# A minibinder against a MoaD/ThiS family protein

A tryptophan, set in a loop rich in tyrosine and glycine, marks this site on a MoaD/ThiS family protein from a Chloroflexota bacterium. Beside it, strands present aromatic side chains and histidines to a helical, 71-residue minibinder. Every structure and binding outcome here was computed, not measured.

Target: MSISLHLYGTIAQHAGGKHIATLTIPLEGTTTVRELLARFSIPPEETGLVFINAVLHDLPGLHLSLDDPVHDGDHVGIFAADYVWPYQYRGGAPMSSKLAAYTQTHDYLRHRPREAQ

Starting binder: GEEYAEALFHESPQAALNNQEGAMKYFRKAVKKARKKGDKEGEREYRKELEKSQRLYAKLRERYAALEAAQ

In silico complex, binder last:
């Protein structure tokens, strides 16, 4: 049992990458996003976007995905929080049920990202 | 930049297209605002960023169309 894990930005350094780390991770039993991060000593506060099988599970500052399960054959992509979505995003990507519900009660995706200075 | 857009496309092609549309929209507004202020240097720099963003969007659209055709 294994997953494909892709780390982007500064968090890739926890797994030996400079800006990108691509790994195949063996799974034993139930694994969550939190446990994947713990394997590489990545603090959750350093993460932003989280994708599982092309579905968006998390956005910078929310950390809604930490207890989301990952399964055999999953493709997991995790972006550093400072590897930002620099432009306003108004939908189009599929979202997990939890993230979709959150964005219905909050205006997060309608805010313009701050420019890097 | 382009590295971010490529990473995003790898994870979710639809998210990458939407992000790039946002980038073009942002730079169009920035060009218009700089022009209204008479900021010629700002207008020139934002126009250069807009052009880069348009080329990248066209590239991503082509890749996305190829994915759809393979279905």
């Amino acid at each position: 049992m294994s997953i494909s894990l892709h780390l982007y930005g500064t968090i890739a350094q926890h797994a030996g990458g400079k800006h990108i780390a691509t790994l195949t991770i063996p799974l034993e039993g139930t694994t969550t996003v939190r446990e994947l991060l713990a394997r590489f000593s990545i603090p959750p506060e350093e993460t932003g976007l989280v994708f599982i099988n092309a579905v968006l599970h998390d956005l910078p500052g929310l950390h809604l995905s930490l207890d989301d399960p990952v399964h055999d054959g999953d493709h997991v992509g995790i972006f550093a929080a400072d590897y930002v979505w620099p432009y306003q995003y108004r939908g189009g990507a599929p979202m997990s049920s939890k993230l979709a519900a959150y964005t219905q009660t909050h205006d997060y995706l309608r805010h313009r990202p701050r420019e890097a200075q | 930049g382009e590295e971010y857009a490529e990473a995003l496309f790898h994870e979710s092609p639809q998210a990458a297209l939407n992000n790039q549309e946002g980038a073009m929209k942002y730079f169009r507004k920035a060009v218009k605002k700089a022009r209204k202020k008479g900021d010629k240097e700002g207008e020139r720099e934002y126009r250069k960023e807009l052009e880069k963003s348009q080329r990248l969007y066209a590239k991503l659209r082509e890749r996305y169309a190829a994915l759809e055709a393979a279905q």

On the binder's first helix, Y4 lay against target F79, Y83, V84 and W85, while E11 hydrogen-bonded to target Y8, H75 and the G77 backbone. The second helix followed the loop. Each candidate was compared with the baseline, the best design up to that point.

## Q14N/A15W/G22Q

With Q14N/A15W/G22Q, computed binding held level. Binder A15 had touched target F51, and the tryptophan also reached L49, L56, Y89, G91 and A93. Positions 14 and 22 stayed peripheral. The wider contact brought no net gain, so the starting design remained the baseline.

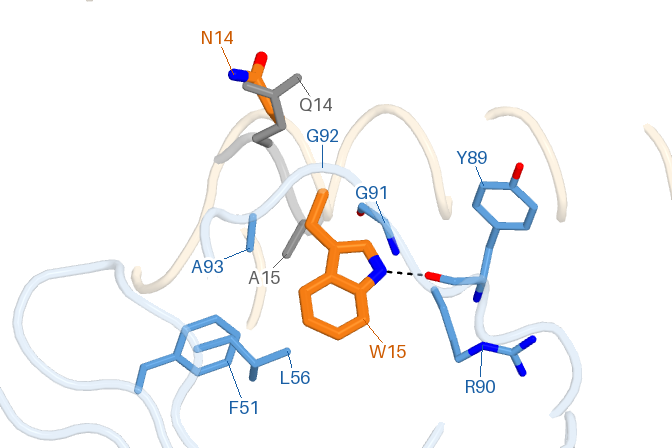
A15W and Q14N near target F51, L56 and Y89, with old side chains gray, new ones orange and target residues blue. Here and below, any dashes link polar atoms that lie close in one sampled model; only those that persist from model to model count as bonds in the text.

## E11Y/G22Q

Computed binding went down for E11Y/G22Q, and no reliable pose emerged. Since the previous candidate had tolerated G22Q, suspicion fell on the tyrosine, probably too bulky to reproduce the glutamate's hydrogen bonds.

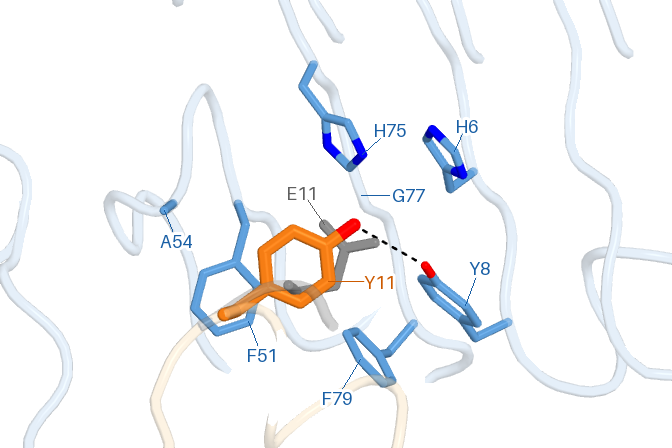
E11Y near target Y8, F51 and H75.

## A7F/H10T/S12W

A7F/H10T/S12W lowered computed binding and left the placement uncertain. Binder A7 had fitted against target Y8 and F79, H10 against H6 and H75, and S12 against F51. Large rings at the two small positions may have crowded the strands.

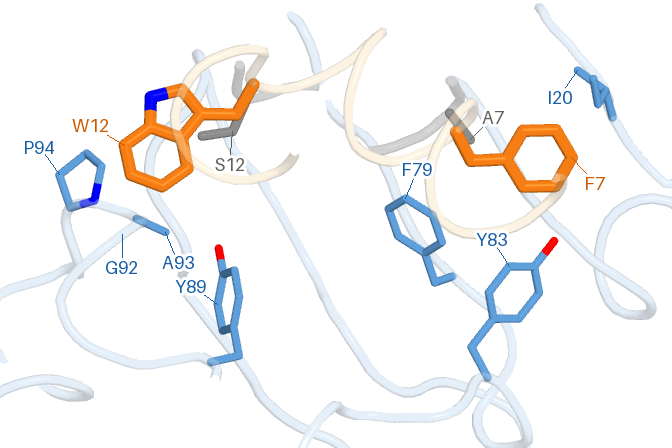
A7F and S12W with target I20, F79 and Y89.

## E3Q/E11G

For E3Q/E11G, computed binding fell, again without a dependable pose. Binder E3 had only grazed target Y83, so the likelier cause was glycine, which removed E11's hydrogen-bonding side chain and tends to loosen helices.

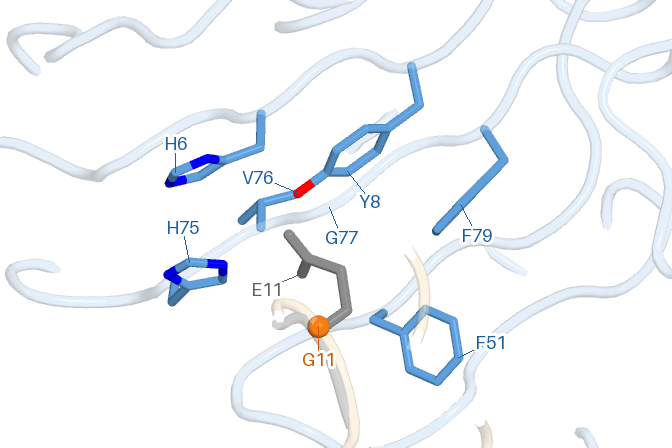
E11G on the baseline pose, near target Y8, H75 and G77.

## N19I/Y26S

N19I/Y26S left computed binding about the same and was not kept. Binder position 19 traded contact with target W85 for a glancing one with Y89, and position 26 lost Y87 and E115. Neither original contact seemed essential.

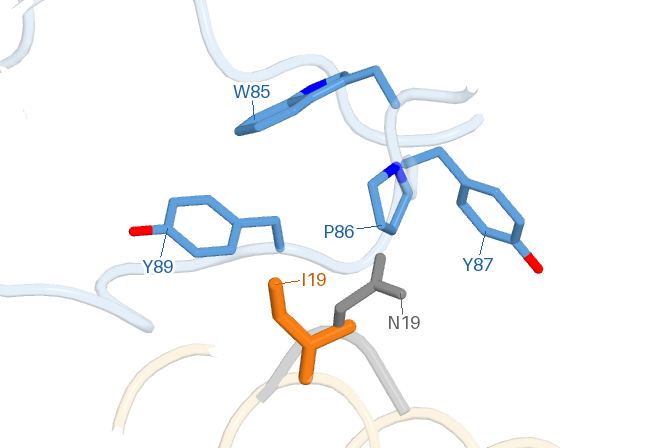
N19I beside target W85, Y87 and Y89.

## L8M/E11K/Y26F

Computed binding dropped with L8M/E11K/Y26F, which could not be placed with confidence. The changes at binder L8, against target F51, and at Y26 were conservative. Lysine, however, replaced a hydrogen-bond acceptor with a positively charged donor, probably a poor partner for target Y8 and H75.

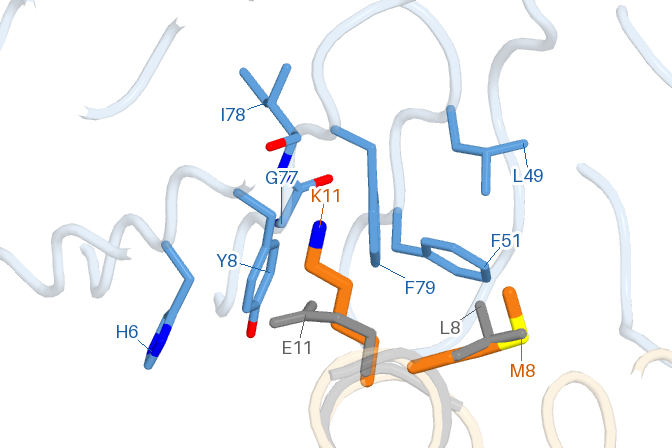
E11K and L8M on the baseline pose, near target Y8, F51 and F79.

## E11T/Y26A/F27W

E11T/Y26A/F27W also sent computed binding down, with no trustworthy pose. Threonine was probably too short to reach the glutamate's partners, although both binder aromatics touching target Y87 changed too.

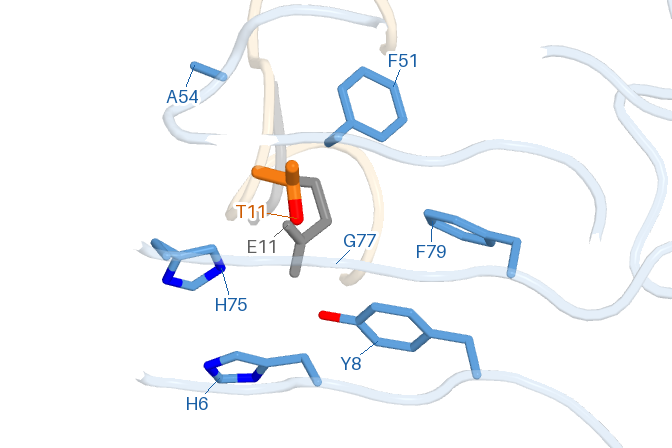
E11T on the baseline pose, near target Y8, H75 and F79.

## E3D/N18G

With E3D/N18G, computed binding went up, and this candidate became the baseline. Binder position 3 still only brushed target Y83, while position 18 gave up its hydrogen bond to the G91 backbone. These contacts did not explain the gain. In the new model, binder Y4 leaned only on target Y83 and V84, and Y26 had no consistent partner.

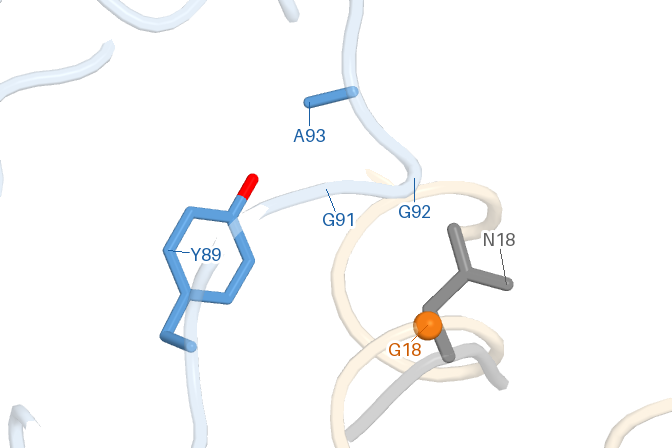
N18G beside target Y89, G91 and G92.

## Y4F/Y26F

Y4F/Y26F made no real difference to computed binding, and the baseline stood. Without its hydroxyl, the binder's ring at position 4 met target L49 and F79, keeping Y83 but leaving V84. Binder F26 touched target Y87, while binder L8 lost F79. The gains and losses may have cancelled.

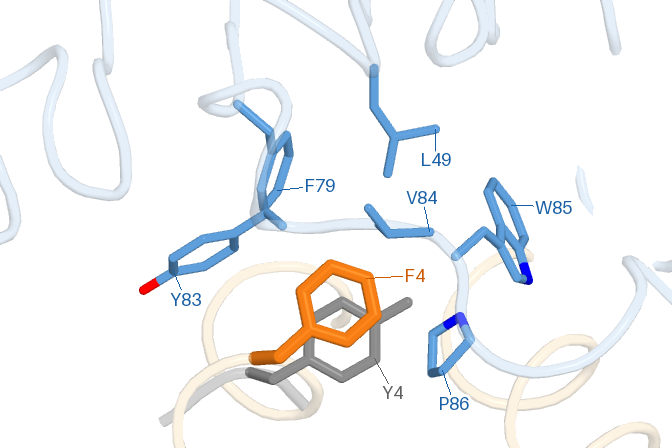
Y4F among target L49, F79, Y83 and V84.

## Y4M/E11V/A15T

Computed binding fell sharply for Y4M/E11V/A15T, and the pose was unresolved. The binder lost its ring at position 4 and its carboxylate at 11, and gained a branched side chain at 15, next to target F51 and Y89. Any of these could have contributed.

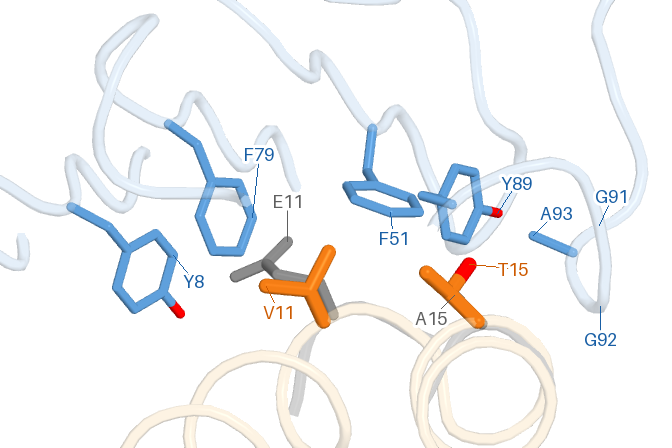
E11V and A15T on the baseline pose, near target Y8, F51 and Y89.

## Y4W/A7N/A15T

Y4W/A7N/A15T brought a large drop in computed binding and no convincing pose, even with binder E11 intact. Tryptophan may have been too large beside target Y83 and V84, or asparagine ill suited to the ring faces of Y8 and F79. A15T was also suspect, being shared with the previous candidate.

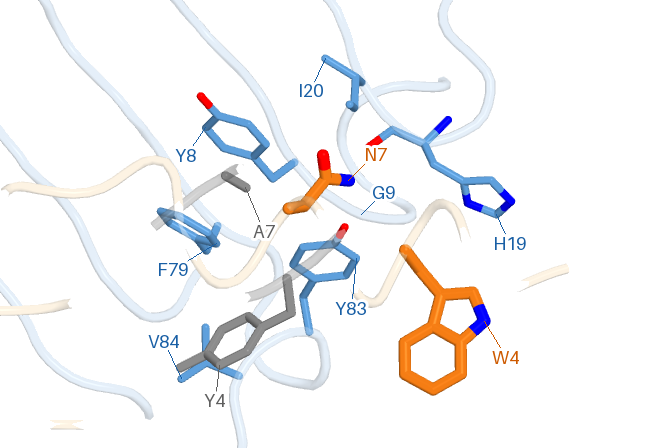
Y4W and A7N on the baseline pose, near target Y8, F79 and Y83.

## D3F/L8V/E11Y

With D3F/L8V/E11Y, computed binding went far down and the binder found no settled position. Position 3 had been marginal. Shortening binder L8, which lay against target F51 and F79, may have compounded the loss of the glutamate.

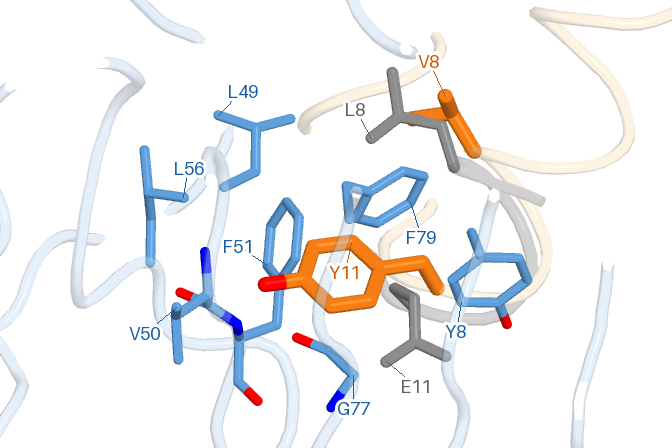
E11Y and L8V on the baseline pose, near target Y8, F51 and F79.

## E11A/A23L

E11A/A23L reduced computed binding and gave no reliable pose. Binder A23 had no regular partner in this baseline. Alanine suits a helix, so the result suggested that position 11 needed the glutamate's interactions as well as a sound backbone.

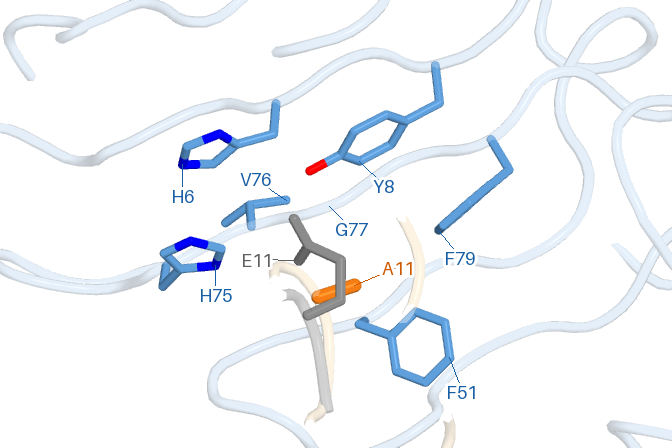
E11A near target Y8, H75 and G77.

## E11D/N19Q

Computed binding dropped steeply with E11D/N19Q, leaving the pose in doubt. Binder N19 had only skimmed target Q88 and Y89. Aspartate kept the charge at 11 but was one methylene shorter, suggesting that reach mattered.

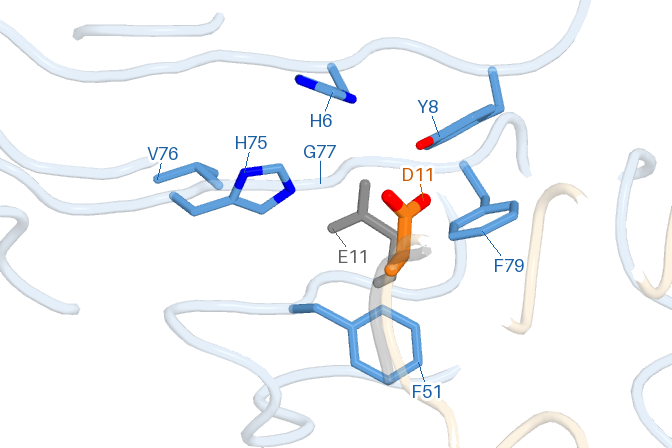
E11D on the baseline pose, near target Y8, H75 and G77.

## E11N/G22Y

E11N/G22Y cut computed binding heavily, with no credible placement. Asparagine can hydrogen-bond but lacks glutamate's length and charge. Tyrosine added bulk at binder position 22, previously without a stable contact, and may have shared the blame.

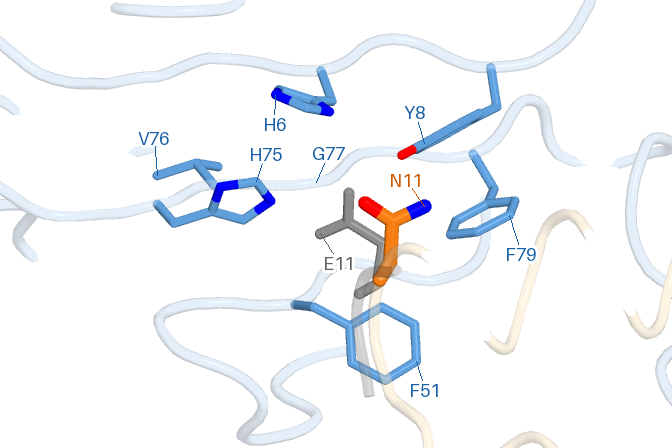
E11N on the baseline pose, near target Y8, F51 and H75.

## Y4F/G18V/N19Q

For Y4F/G18V/N19Q, computed binding rose sharply, making it the new baseline. Binder F4 nestled among target L49, F79, Y83, V84 and W85. Binder V18 lay along target R90, G91 and G92, where glycine had hardly made contact. Binder Q19 hydrogen-bonded to the target backbone at W85, Q88 and R90, its longer amide apparently reaching groups that asparagine had not.

Binder A15 and A23 also gained loop contacts, while L8, E11 and Q14 each shed some contact. Y4F had been neutral alongside Y26F, which pointed toward the loop-facing pair, but no substitution was isolated. The gain also made N19Q a less likely culprit in E11D/N19Q.

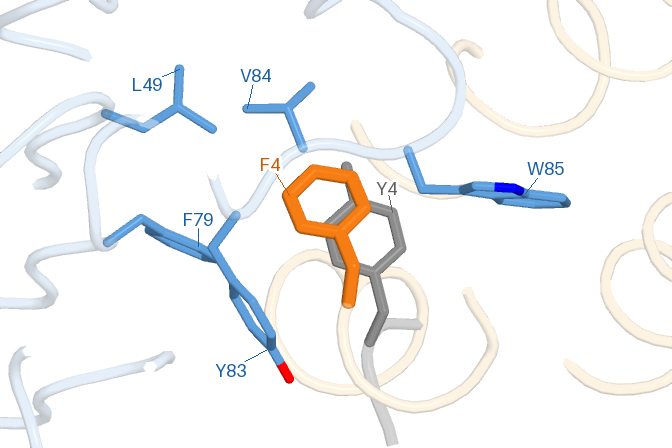
Y4F among target L49, F79, Y83, V84 and W85.

## F4I/A7V

F4I/A7V took computed binding a long way down and was discarded. Of the phenylalanine's partners, isoleucine retained only target Y83, while binder V7 still met target Y8 and F79. The pose shifted: the binder picked up target A54 and P94, but its A15 lost G92 and A93, and its V18 lost G91. Isoleucine probably filled the ring's space poorly, though valine may also have nudged the helix.

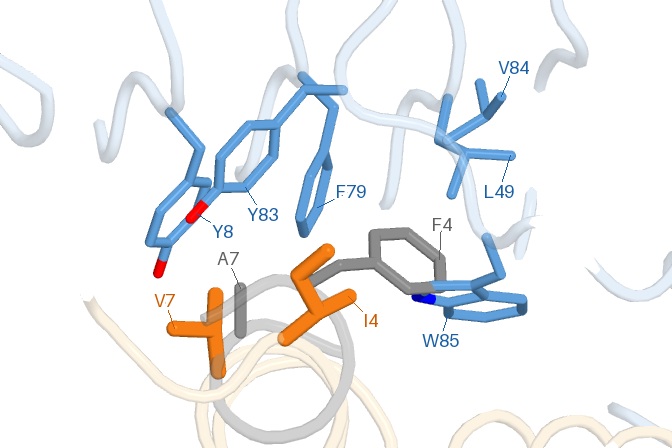
F4I and A7V near target Y8, F79, Y83 and W85.

## What the target wants

The best design came from Y4F/G18V/N19Q and differed from the start by E3D/Y4F/N18V/N19Q. Its computed binding was far higher, and its interface was modelled with confidence.

Final binder: GEDFAEALFHESPQAALVQQEGAMKYFRKAVKKARKKGDKEGEREYRKELEKSQRLYAKLRERYAALEAAQ

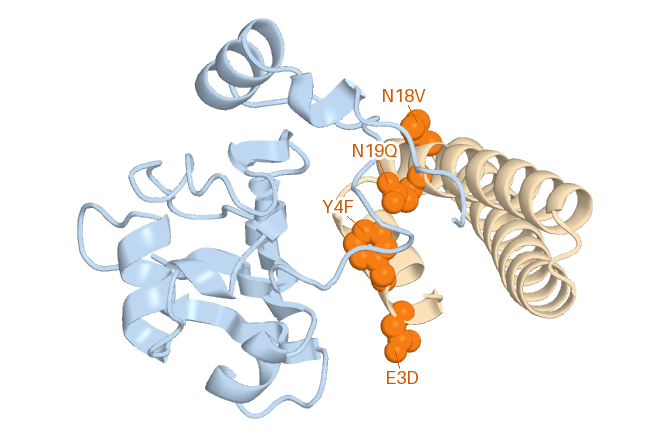
The final complex, target pale blue and binder pale orange, with side chains that differ from the start as orange spheres.

On the strands, the predictions favored glutamate at binder position 11, hydrogen-bonded to target Y8 and H75 and flanked by F51 and F79. Every candidate that replaced it lost computed binding, although each carried other substitutions. They also favored a six-membered aromatic ring at 4, phenylalanine in the best design, with a small alanine at 7 and leucine at 8 against target F51.

Along the target loop, the favored combination was a compact hydrophobic valine at binder position 18 and a glutamine at 19 that could reach the exposed backbone. Binder A15, A23 and F27 completed this contact, while position 26 tolerated change.

The predictions argued against shortening, enlarging or reversing the charge of binder E11, and less cleanly against larger residues at 7 and methionine, isoleucine or tryptophan at 4. Extra surface alone, as with tryptophan at 15, brought no predicted benefit.